Q: What is the target?

A: It is a nucleoid-associated protein from Candidatus Shapirobacteria, or possibly one domain of it.

Q: The target sequence is: MFDKAKAGLQFMKIKKAVESESVEVEDSGVRVIISGFVGMGISEPKVKLLSVNGVENKVLLDTLNKALKKSLEVSAKKLKDMSGELQGMAGM

The starting design, a 68-residue minibinder, is: SPSPATIADVVVRAIGKKKFGGRDPERYDEFMRRFRRRLAAARERLEGMSDEEVVEDALQFQREVLLQ

In silico complex, binder last:
Amino acid sequence: MFDKAKAGLQFMKIKKAVESESVEVEDSGVRVIISGFVGMGISEPKVKLLSVNGVENKVLLDTLNKALKKSLEVSAKKLKDMSGELQGMAGM
Amino acid sequence: SPSPATIADVVVRAIGKKKFGGRDPERYDEFMRRFRRRLAAARERLEGMSDEEVVEDALQFQREVLLQ
């Protein structure tokens, strides 16, 4: 019965279309794929692949993703701190 | 094998393309110009850093740019 296999192929086709919204950069043996997918609740870039000379590096991948999450938190805090500073200056 | 600076450049390029994409090439170019200026100024510090430390240092730049 091929209906189940055909449904699986349609799912994989949709999945590939969704993944085509990711960004890939490759240069000098370094390859990075980053996704940002609003429709699946992903609100921030997430590194899906990091490889060096064809060898995936999970340690660097995890470090990148931790740093990206930290980057968003620091950016929000810094913007909030700058807003308070400007309000203080308005008393001049 | 690629240098830590090359790894950082490719990573930051991917982040910039994801943030600005082909829909805002002027902002992408400015983002990359500022990053590369910072990376050049940090070149001596990158000596002796692990790959993880280089990536984390490059992403400190990205945090600063996102506020602007």

What is the site like?

A: It is a largely hydrophobic surface formed by strands and an adjoining helix. Binder helix 1 lies across the target's strand residues Val23, Val25, Val30, Val32 and Ile34, while binder helix 3 follows the target helix from Thr63 to Ser75. None of these binders has been made or tested, and every structure and binding effect is a prediction.

Q: Trial 1 makes the substitution L66F in binder helix 3. What happens?

A: Predicted binding is unchanged, so the starting design remains the incumbent, the best so far. Binder Leu66 only grazes target Ser71, and the larger phenylalanine finds no lasting partner.

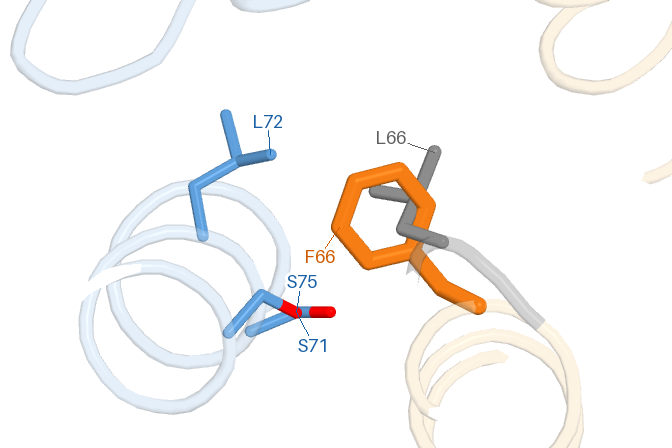
L66F is shown with the old side chain in gray, the new one in orange, and target Ser71, Leu72 and Ser75 in blue. In every panel, a dashed line is a polar contact in that particular model; some don't hold up in repeat predictions, and the text doesn't count them.

Q: What about trial 2, D51P in helix 3?

A: Predicted affinity rises, and this becomes the incumbent. Binder Asp51 has no stable target contact, whereas proline brushes target Leu60. Binder Val55 also gains contact with that leucine, and binder Glu56 with target Thr63. Proline often suits the start of a helix, so it may help by steadying this end.

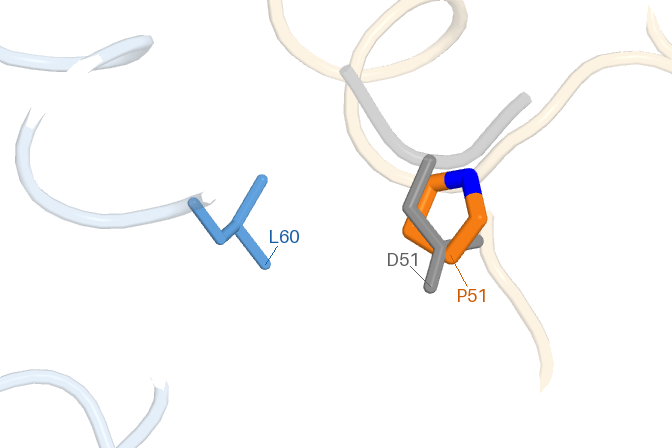
D51P is shown beside target Leu60.

Q: Trial 3 is P2M+K19L+L67M, in the opening loop, helix 1 and helix 3. How does it fare?

A: Predicted binding is weaker, and the set is dropped. Binder Met2 keeps proline's contacts with target Val30 and Val52 and adds Gly29. Binder Leu19 loses lysine's contact with target Val38, and binder Met67 shifts from target Val74 and Ser75 to Lys78 and Leu79. Packing lost elsewhere, including on target Val59 and Leu60, may matter, but no single substitution can be blamed.

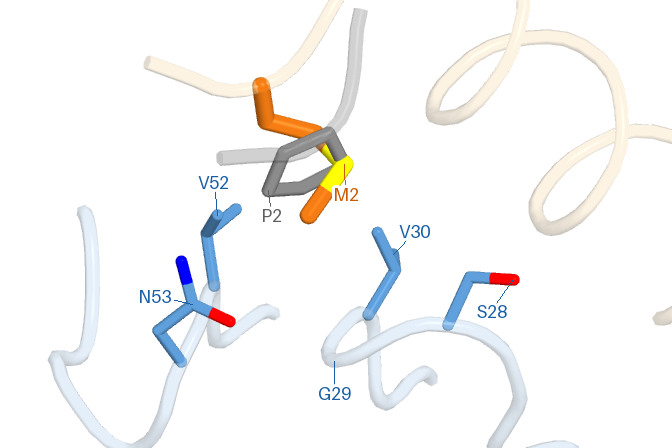
P2M is shown near target Gly29, Val30 and Val52.

Q: And trial 4, S1V+E52R+R63K, at the N-terminus and in helix 3?

A: Predicted affinity falls, so the incumbent stays. Binder position 1 still skims target Asn53, and position 63 still meets target Ser71. Binder Arg52, however, trades glutamate's contacts with target Val59 and Leu60 for Thr63. Leaving that hydrophobic patch is a plausible cost, though the substitutions are not separated.

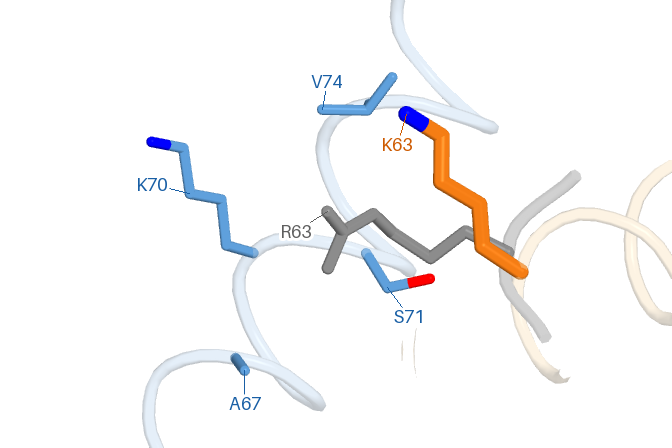
R63K is shown with target Ala67, Lys70, Ser71 and Val74.

Q: Trial 5 changes each helix with K18R+F31K+Q62Y. What follows?

A: Predicted binding is about the same, and nothing is kept. Binder Lys18 hydrogen-bonds to the backbone of target Glu21 and Gly36. Arginine instead bonds to the backbone of target Val18 and forms a salt bridge with Glu21, but packs less widely, so gains and losses may cancel. Binder position 31 stays off the interface, and Tyr62 loses glutamine's faint contacts with target Leu68 and Ser71.

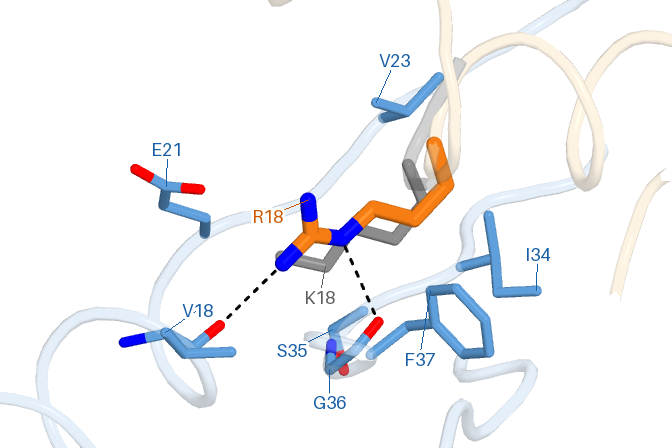
K18R is shown among target Val18, Glu21, Val23, Ile34 and Gly36.

Q: What does K19L do alone, in trial 6?

A: It leaves predicted affinity level and is not retained. Binder position 19 exchanges target Val38 for Phe37, one hydrophobic neighbor for another. This suggests that the loss in trial 3 involves the other substitutions or their combination.

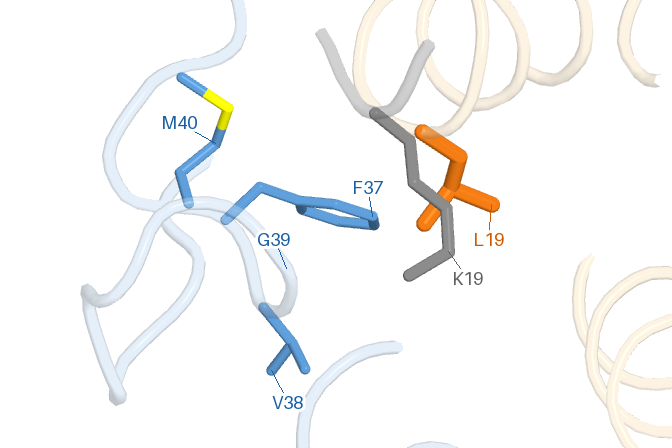
K19L is shown beside target Phe37, Val38, Gly39 and Met40.

Q: Trial 7 puts A14I into helix 1. What is the result?

A: The design is far less likely to bind, by the model, and is discarded. Binder Ala14 sits against target Val25 and Val32, and with isoleucine no reliable bound arrangement emerges. Probably there is room for a methyl group here, and a branched side chain pushes the helix off the strands.

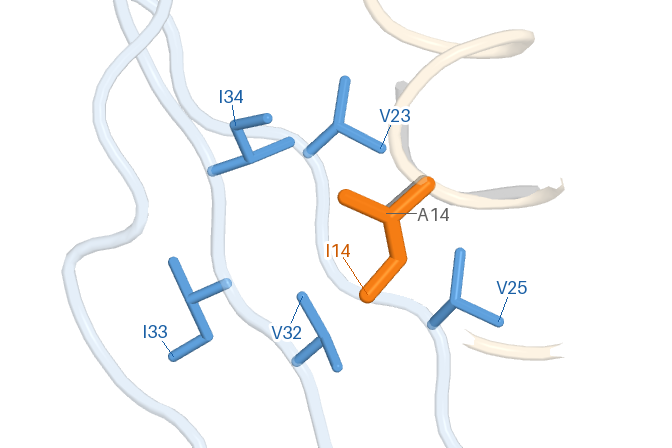
A14I is laid onto the earlier design's pose, near target Val23, Val25, Val32 and Ile34.

Q: How about trial 8, L67W, near the end of helix 3?

A: Predicted binding is unchanged, so leucine stays. Binder Leu67 touches target Val74 and Ser75, while tryptophan reaches Ser75, Lys78, Leu79 and Met82. The contacts do not explain why that wider reach brings no benefit.

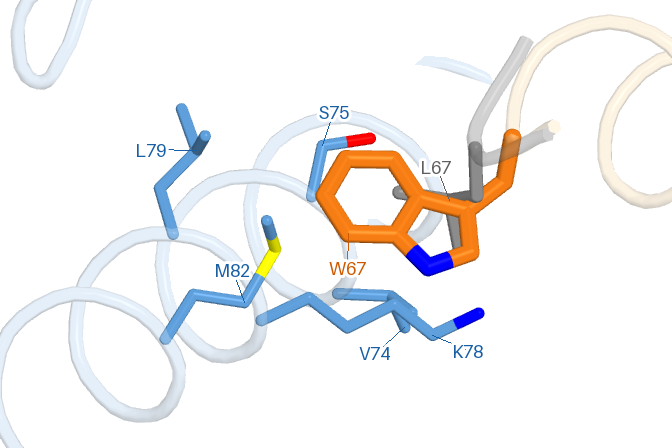
L67W is shown along target Val74, Ser75, Lys78, Leu79 and Met82.

Q: Trial 9 is L59V, midway along helix 3. What does it do?

A: Predicted binding is stronger, and L59V joins D51P in the incumbent. Binder Leu59 rests on target Leu64 and Ala67, whereas valine meets Ala67 and Leu68. Binder Val55 gains target Thr63 and binder Val10 gains target Asp27, although some packing is lost elsewhere. The shorter side chain may let the helices settle more comfortably while keeping the contact hydrophobic.

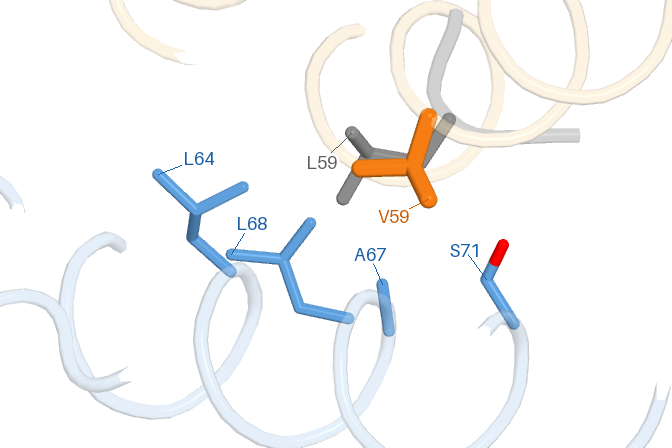
L59V is shown facing target Leu64, Ala67, Leu68 and Ser71.

Q: What comes of trial 10, A14V+V55S+R63H, in helices 1 and 3?

A: Predicted affinity decreases sharply, and the incumbent stands. Beforehand, binder Ala14 meets target Val25, Val32 and Ile34, binder Val55 meets target Thr63 and Leu64, and binder Arg63 meets target Ser71 and Val74. The variant cannot be placed with confidence. Crowding at position 14 would agree with trial 7, but a polar serine against leucine, or the histidine, could also contribute.

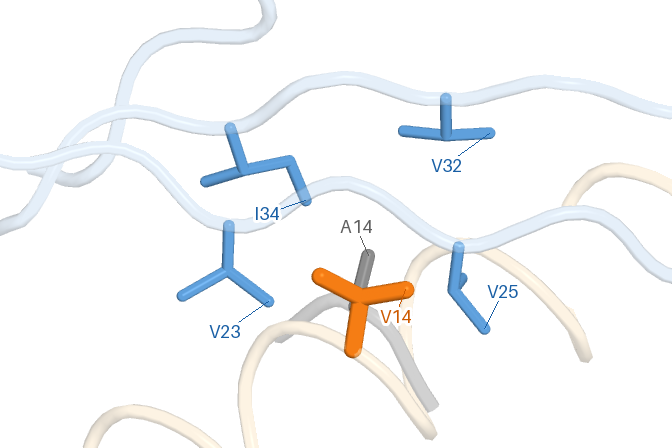
A14V is shown with target Val23, Val25, Val32 and Ile34.

Q: And G48A in helix 2, for trial 11?

A: Predicted affinity holds steady, and glycine stays. Neither residue makes a persistent contact with the target, and alanine's greater helix preference brings no evident gain.

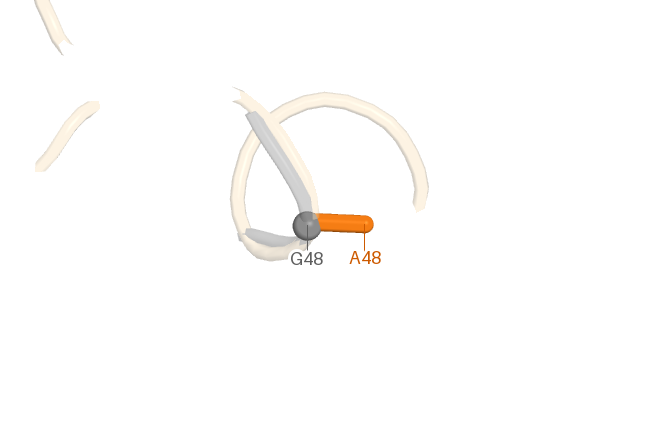
G48A is shown with no target residue close enough to draw.

Q: Trial 12 applies K19L to the present incumbent. How does it compare?

A: Again predicted binding is unchanged, and the substitution is left out. Here both lysine and leucine lie against target Phe37, so the charge at binder position 19 appears dispensable.

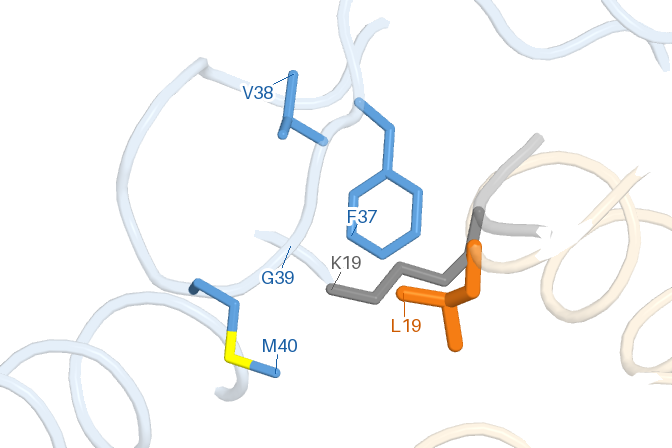
K19L is shown near target Phe37, Val38, Gly39 and Met40.

Q: What happens with I15L in helix 1, in trial 13?

A: The design is about as likely to bind, by the model, so the incumbent remains. Binder Ile15 touches target Leu68, and leucine also reaches Ile34. Binder Lys18 gains target Ile34 too, but loses its hydrogen bond to the backbone of target Val18, which may offset the added packing.

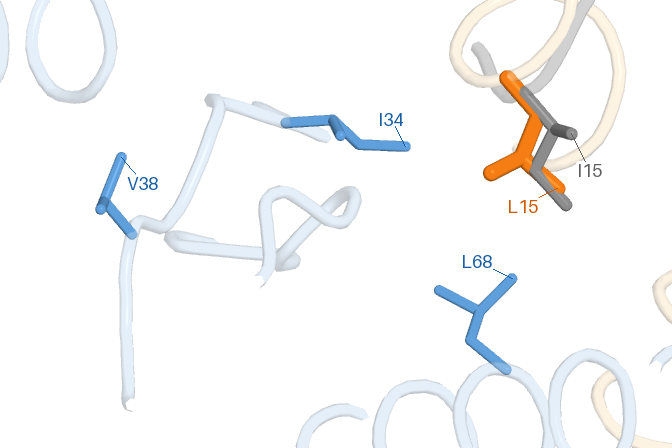
I15L is shown with target Ile34, Val38 and Leu68.

Q: Trial 14 combines I15L+K18E+R63Q, in helices 1 and 3. What is the outcome?

A: Predicted binding is improved, and all three enter the incumbent. Binder Leu15 again adds target Ile34 to Leu68. Binder Glu18 gives up lysine's backbone hydrogen bonds and its packing around target Gly36, lying instead against Ile34 and Pro45. Binder Gln63 keeps arginine's contacts with target Ser71 and Val74 and adds a hydrogen bond to the serine, a natural pairing for an amide. Since I15L alone is neutral, the gain probably needs at least one of the others.

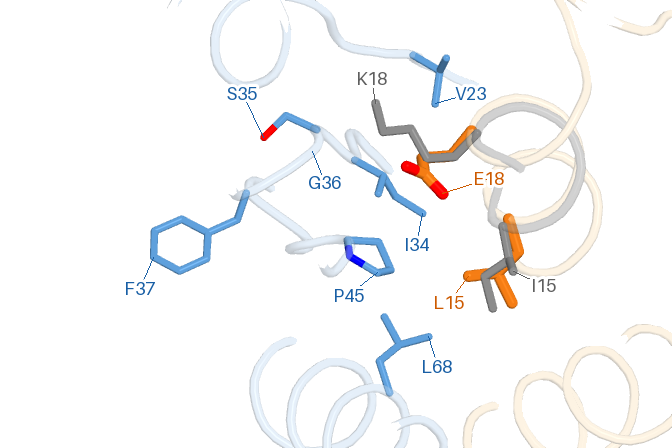
K18E+I15L is shown among target Val23, Ile34, Gly36, Pro45 and Leu68.

Q: How does R13W in helix 1 fare in trial 15?

A: Predicted binding is greatly reduced, so arginine stays. Binder Arg13 lies along target Val25 and forms a salt bridge with Asp27, while the tryptophan variant has no dependable placement. Losing the charge pair, adding a rigid ring, or both could be responsible.

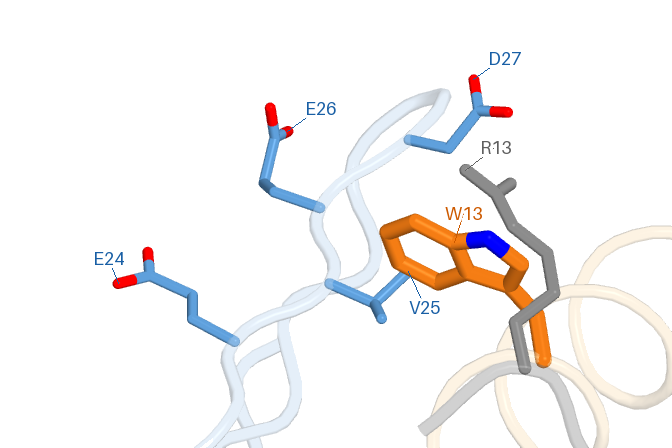
R13W is laid onto the earlier design's pose, beside target Glu24, Val25, Glu26 and Asp27.

Q: Trial 16 is E52Q in helix 3. What does that give?

A: There is no real change in predicted affinity, and glutamate is retained. Both side chains rest against target Val59, Leu60 and Thr63, suggesting that shape matters more here than the negative charge.

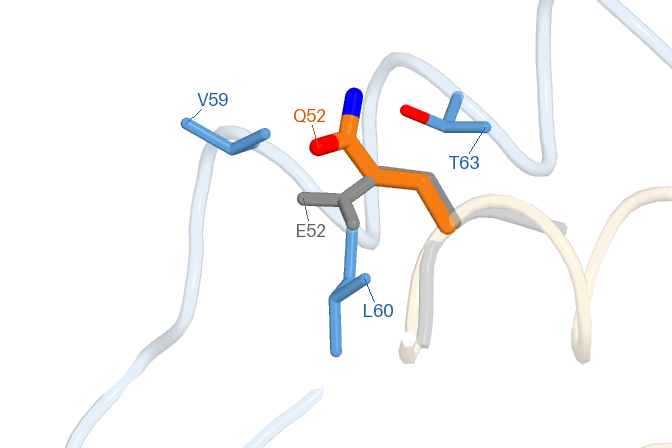
E52Q is shown against target Val59, Leu60 and Thr63.

Q: And trial 17, E56D in the same helix?

A: Predicted binding stays about level, and the incumbent is kept. Binder Glu56 leans on target Thr63, while the shorter aspartate only grazes Thr63 and Ala67. That packing seems to contribute little.

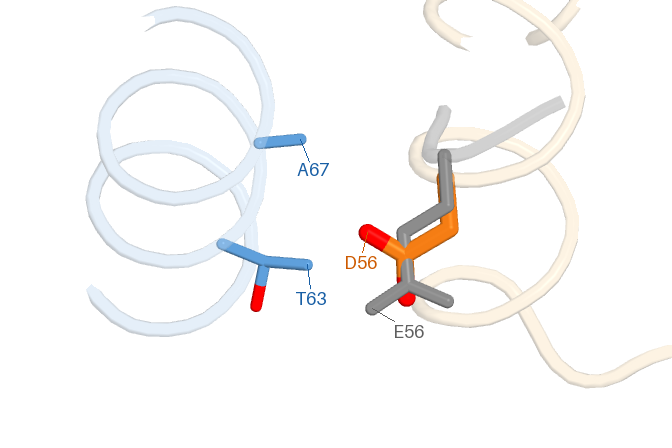
E56D is shown near target Thr63 and Ala67.

Q: Which design is best overall?

A: It is the incumbent from trial 14, carrying I15L+K18E+D51P+L59V+R63Q. Its predicted binding is far stronger than the starting design's, and its interface is modelled with confidence.

Its sequence is: SPSPATIADVVVRALGKEKFGGRDPERYDEFMRRFRRRLAAARERLEGMSPEEVVEDAVQFQQEVLLQ

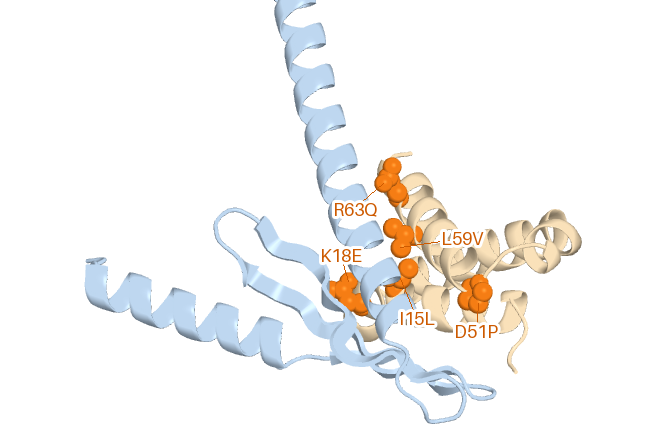
The whole final complex is shown with the target in pale blue, the binder in pale orange, and side chains that differ from the start as orange spheres.

Q: So what does this target want from a binder?

A: On the strands, the predictions favor a close-fitting helix. Binder Val10 and a small Ala14 cover target Val25 and Val32, while binder Arg13 pairs with target Asp27. Binder Leu15 and Glu18 meet target Ile34, and are favored as a set with binder Gln63, which hydrogen-bonds to target Ser71.

Along the target helix, they favor proline at binder position 51, a compact valine at 59, and glutamate or glutamine at 52 against target Val59 and Leu60. Binder Val11 and Val55 cover target Leu64, though neither is varied alone. Larger aromatic residues at binder positions 66 and 67 bring no predicted gain. Above all, the predictions argue against branched bulk at binder position 14 and against exchanging the salt-bridging Arg13 for tryptophan.